# Designing a minibinder for sperm-specific class P protein 19

How can one small protein complement a surface that mixes charges, amides and hydrocarbon? This site on sperm-specific class P protein 19, from Rhabditida, presents all three. Covering nonpolar groups is generally favorable, but polar groups that lose their water need new partners.

Target sequence: MSLTADPPACTVPAAGVSSTHKLVNGGAEKIVFKIKSSNNNEYRIAPVFGFVDPSGSKDVVITRTAGAPKEDKLVVHFASAPADATDAQAAFVAVAPAGTVTIPMSATA

Starting binder, 88 residues: SVLVRELKNNVYTLELLLKVVPKLVRKFIREARRGNFEEAEKARKYAVENTQDIVDTSAQIVNLQKMIIKEAKRIAARGGEGLEEFLQ

All structures and binding effects here are computed estimates, and none has been tested by experiment.

Binder helix 1 initially meets target R44, F49 and the stretch from D87 to V93, while helix 2 meets target K36, N40, N41, A96 and P97. Each mutant is made from, and compared with, the best design so far, called the incumbent.

## The nonpolar loop and the charged side chains

The first mutant has Y to V at position 46, where the helix 2 tyrosine rests against target A96. The replacement is predicted to stabilize the complex and is kept. Valine touches target V95 as well as A96, binder N50 gains a hydrogen bond to the target's V93 backbone, and binder D53 gains a salt bridge to target K34. This loop may prefer a purely nonpolar partner.

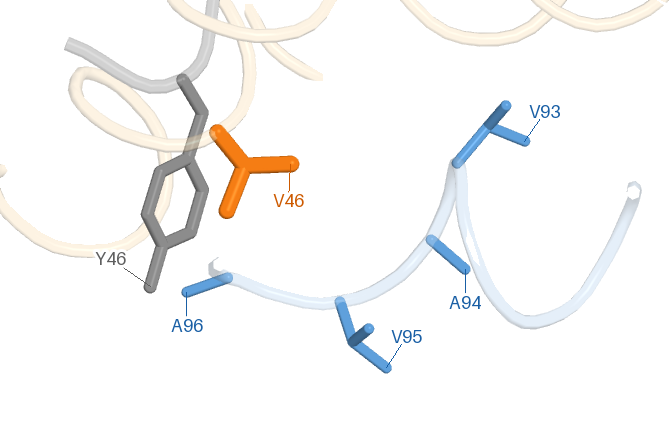
Y to V at position 46, with the old side chain in gray, the new one in orange, and target V93, A94, V95 and A96 in blue. Only one of the repeated predictions is pictured each time, with dashes for its possible hydrogen bonds; some don't hold up in repeat predictions, and the text doesn't count them.

On helix 1, Y to R at position 12 replaces a tyrosine that hydrogen-bonds to target D87 and leans on Q89. Predicted binding is about the same, so the incumbent stays. Arginine makes a salt bridge with D87 and a hydrogen bond with Q89, but the recently gained contacts with target V95 and K34 disappear, perhaps cancelling any benefit.

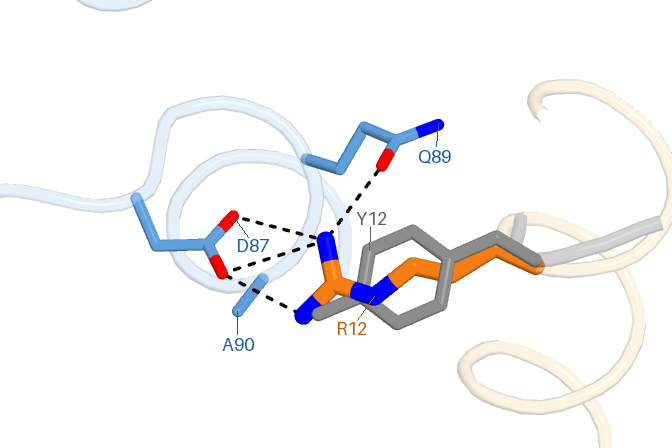
Y to R at position 12, beside target D87, Q89 and A90.

Next comes D to Y at position 53, whose helix 2 aspartate pairs with target K34 and K36. This is predicted to destabilize the complex severely. The mutant cannot be placed reliably, so its contacts are unknown, but a bulky neutral ring is probably a poor substitute for a carboxylate beside lysines.

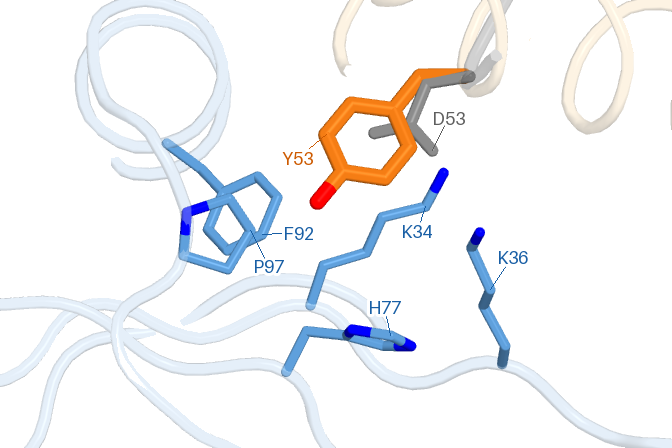
D to Y at position 53, with target K34, K36, H77, F92 and P97.

One turn along, D to T at position 56 replaces another salt-bridge partner of target K36. The change is predicted to be harmless, though it is not adopted. Threonine makes no lasting target contact, which suggests that this bridge is dispensable while binder D53 remains.

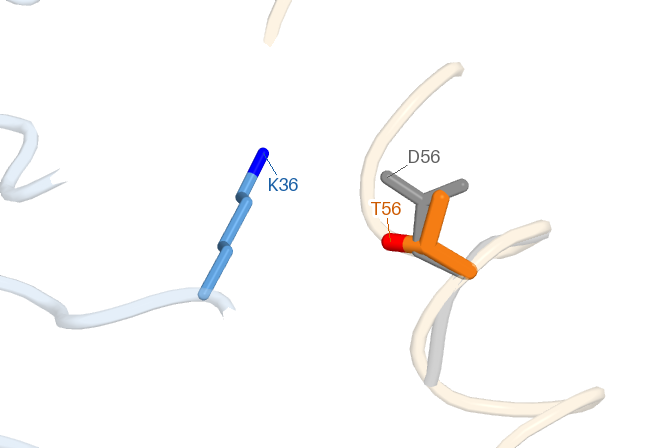
D to T at position 56, near target K36.

## Exposed backbone and the asparagine loop

With N to R at position 50, helix 2 exchanges an asparagine that touches target V93 and hydrogen-bonds to its backbone. The mutant is a better predicted binder and becomes the incumbent. Arginine still lies against V93 but bonds to the backbone of target V95. Its long, flexible chain and hydrogen-bond donors may suit this surface well enough to outweigh the loss of binder V46's contact with V95 and binder D53's bridge to target K34.

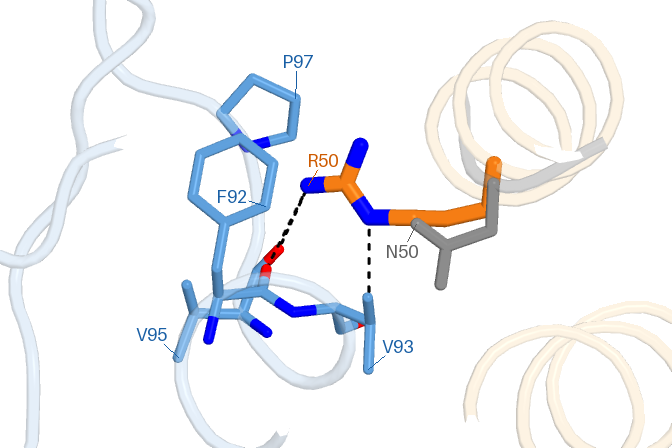
N to R at position 50, with target F92, V93, V95 and P97.

Farther along helix 2, N to Y at position 63 alters a hydrogen-bond partner of target N41. The replacement is predicted to be very harmful. Tyrosine bonds to target R44 instead, while binder L3 leaves R44 and binder Q60 leaves target N40. The larger side chain seems to disturb its neighborhood.

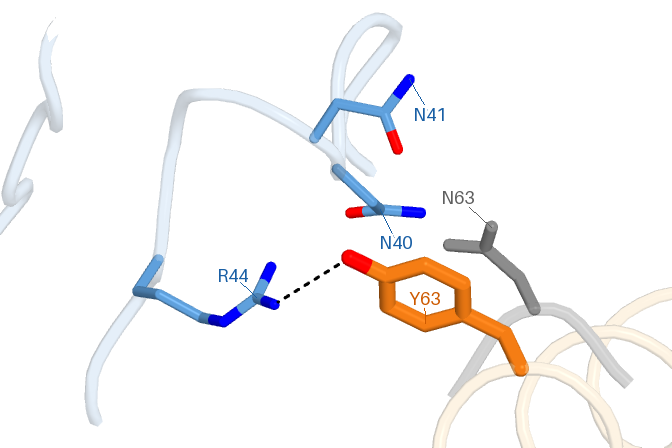
N to Y at position 63, with target N40, N41 and R44.

A double mutant combines Q to S at position 60 with M to I at position 67. The glutamine rests on target N40, and the methionine only grazes N40, N41 and R44. The pair is predicted to destabilize the complex. Serine has no persistent contact, isoleucine just brushes R44, and binder L3 and N63 lose their contacts with R44 and N41, respectively. Shorter side chains may lack the reach, though neither replacement can be singled out.

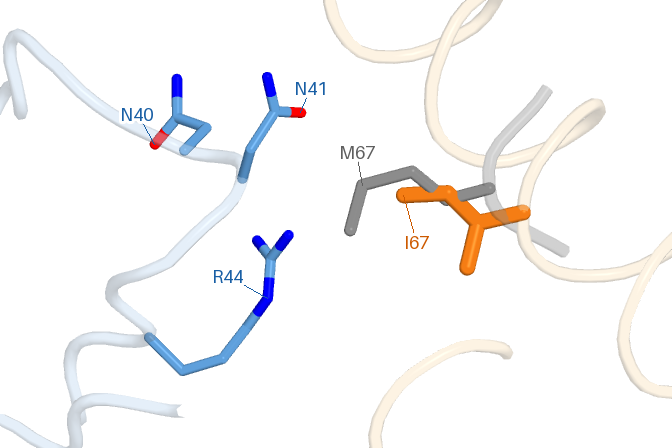
M to I at position 67, near target N40, N41 and R44.

R to Y at position 50 replaces the arginine that meets target V93 and the V95 backbone. This mutant is a far poorer predicted binder. The local contacts do not explain why, since tyrosine retains them and adds a hydrogen bond to the target's F92 backbone. The cost may lie elsewhere: although binder D53 regains target K34, binder L3, D56 and N63 lose target R44, K36 and N41, respectively. Perhaps the rigid ring shifts the whole binder.

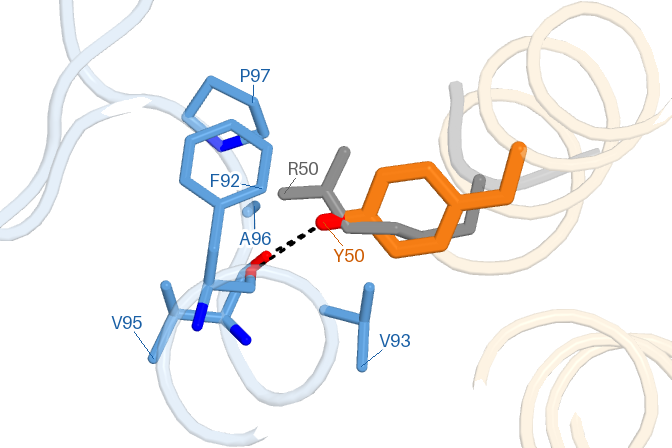
R to Y at position 50, with target F92, V93, V95, A96 and P97.

## Charges around the interface

Y to R at position 12 now returns alongside E to I at position 49. The tyrosine contacts target D87 and Q89, and the helix 2 glutamate lies against target P97. Together the replacements are predicted to be helpful, and both carry forward. Arginine pairs with D87 and both touches and hydrogen-bonds to Q89, isoleucine covers P97, and binder D56 loses its bridge to target K36. Arginine alone made little difference earlier, so a nonpolar partner for proline is a plausible source of the gain, but isoleucine is never tested alone.

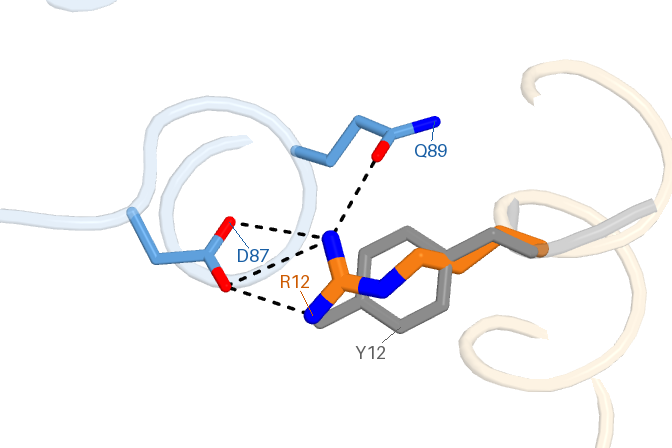
Y to R at position 12, beside target D87 and Q89.

Another mutant has E to D at position 6 and D to K at position 56. The helix 1 glutamate lies along target R44 in a salt bridge, while the aspartate scarcely reaches target K36. The combination is predicted to destabilize the complex greatly. The shorter acid loses R44, and the new lysine puts positive charge near K36, so either could contribute. Binder L3, T13 and Q60 also lose their packing against target R44, F49 and N40, although binder V20 reaches target A94.

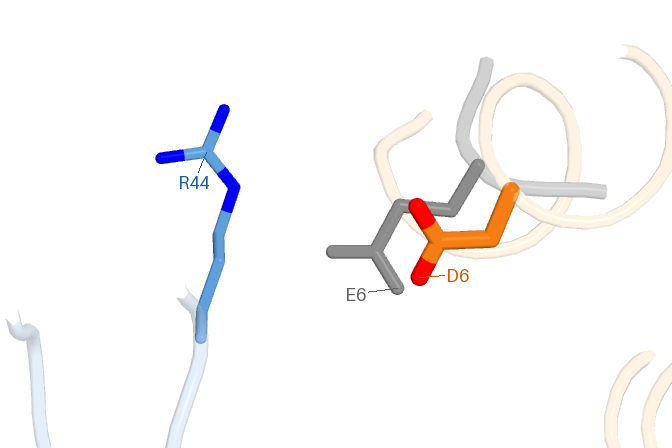
E to D at position 6, with target R44.

I to R at position 75 changes a helix 2 residue with no regular target contact. The effect is predicted to be neutral, and the incumbent stands. Arginine finds no partner either, presumably because it is too far from the target.

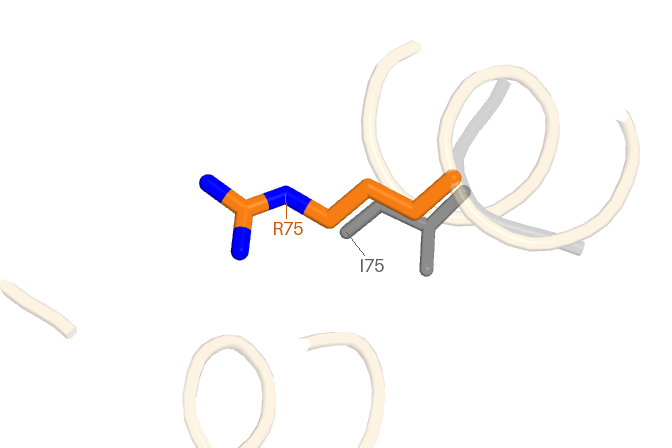
I to R at position 75, with no target residue close enough to be drawn.

## Nonpolar packing and the polar face of helix 2

L to V at position 16 comes with V to L at position 46. The helix 1 leucine sits against target Q89 and A90, and the valine against target A96 and P97. The mutant is a poorer predicted binder. Binder V16 now touches target V93, and binder L46 touches target V95. Both positions give up their previous partners, suggesting that shape matters even when the chemistry stays nonpolar.

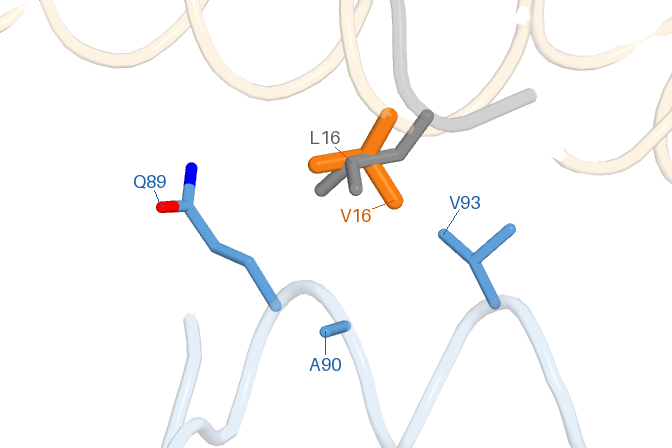
L to V at position 16, with target Q89, A90 and V93.

V to L at position 46 is then paired with Q to L at position 60, starting from valine on target A96 and P97 and glutamine on target N40. Predicted stability hardly changes, and neither is kept. Binder L46 meets target V95 and A96, while binder L60 maintains contact with N40. Unless their effects cancel, both leucines are tolerated, which hints that position 16 caused the previous loss.

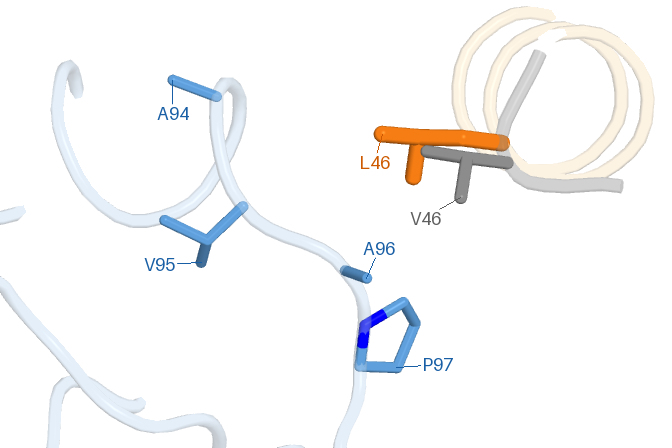
V to L at position 46, with target A94, V95, A96 and P97.

Consider T to D at position 57 with M to Q at position 67. The threonine skims target K34, and the methionine rests on target N41. The pair is predicted to be harmful. Aspartate still only skims K34, glutamine hydrogen-bonds to target N41 and R44, and binder D56 regains its bridge to target K36. Binder E6 loses its packing against R44, but overall the contacts offer no clear explanation.

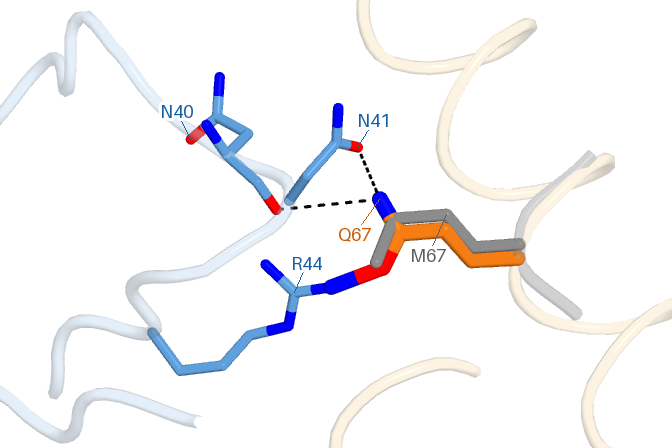
M to Q at position 67, with target N40, N41 and R44.

V to F at position 46 is combined with D to E at position 56. The valine contacts target A96 and P97, and the aspartate is only marginally in touch with target K36. This mutant is predicted to stabilize the complex and takes over as incumbent. Phenylalanine spreads across target A94 through P97, and glutamate forms a salt bridge with K36. Broader nonpolar coverage and a longer acidic side chain may both help, but their shares cannot be separated.

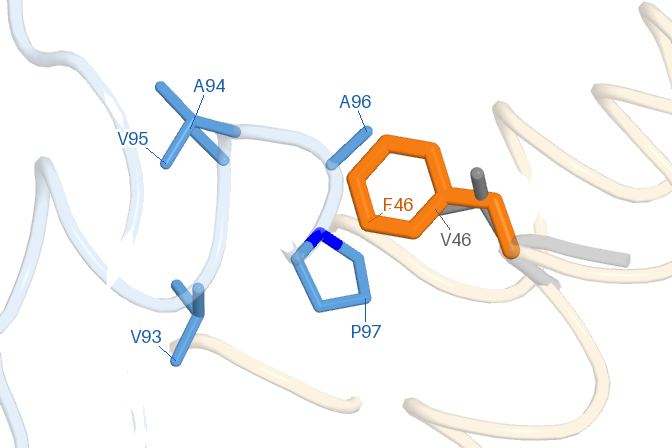
V to F at position 46, with target V93 through P97.

D to G at position 53 and E to D at position 56 alter the acids that pair with target K36. The result is a poorer predicted binder. Aspartate at 56 keeps its bridge, whereas glycine makes no sustained contact. Losing the acid at 53 is a likely cause, and glycine also tends to weaken helices, though shortening residue 56 may contribute.

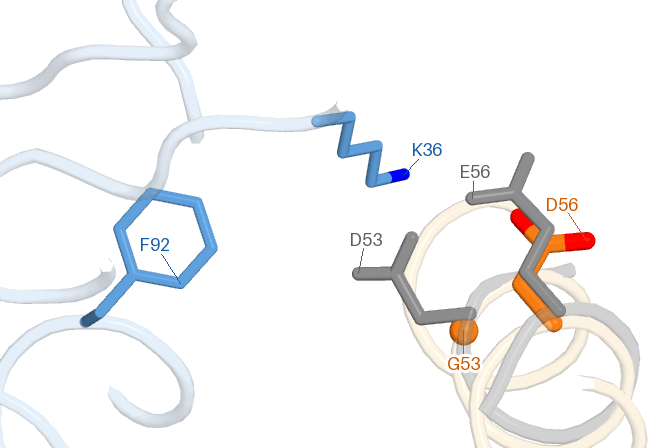
E to D at position 56 and D to G at position 53, with target K36 and F92.

## The whole interface

The best design overall carries R12, F46, I49, R50 and E56. It is a far better predicted binder than the start, and its interface is modeled with confidence.

Final sequence: SVLVRELKNNVRTLELLLKVVPKLVRKFIREARRGNFEEAEKARKFAVIRTQDIVETSAQIVNLQKMIIKEAKRIAARGGEGLEEFLQ

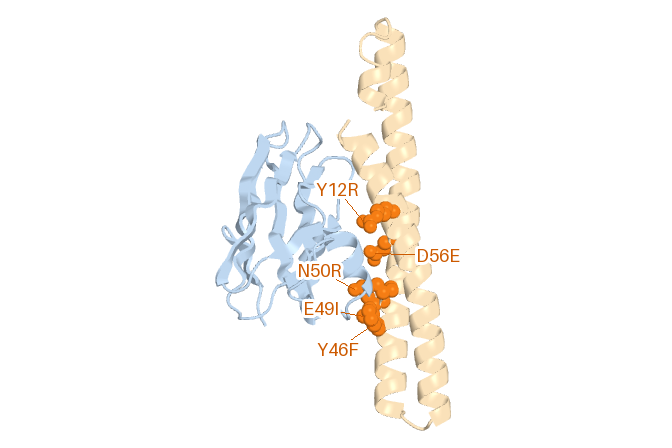
The final complex, with the target in pale blue, the binder in pale orange, and side chains that differ from the start as orange spheres.

On binder helix 1, the predictions favor keeping a long acid at 6 for target R44 and leucine at 16 for target Q89 and A90, although both lessons come from double mutants. Either arginine or tyrosine at 12 suits target D87. Binder V2, L3, N9, T13, L17 and V20 also make contacts but are never varied.

On helix 2, they favor nonpolar side chains at 46 and 49 against the target's A94 to P97 loop, arginine at 50 for the nearby backbone, and acids facing target K36, with 53 apparently mattering more than 56. Binder Q60, N63 and M67 suit target N40 and N41, and leucine appears tolerable at 60.

The predictions argue most clearly against tyrosine at 50, 53 or 63. With less certainty, they also disfavor glycine at 53, positive charge at 56, and shorter side chains at 6, 16 or 60.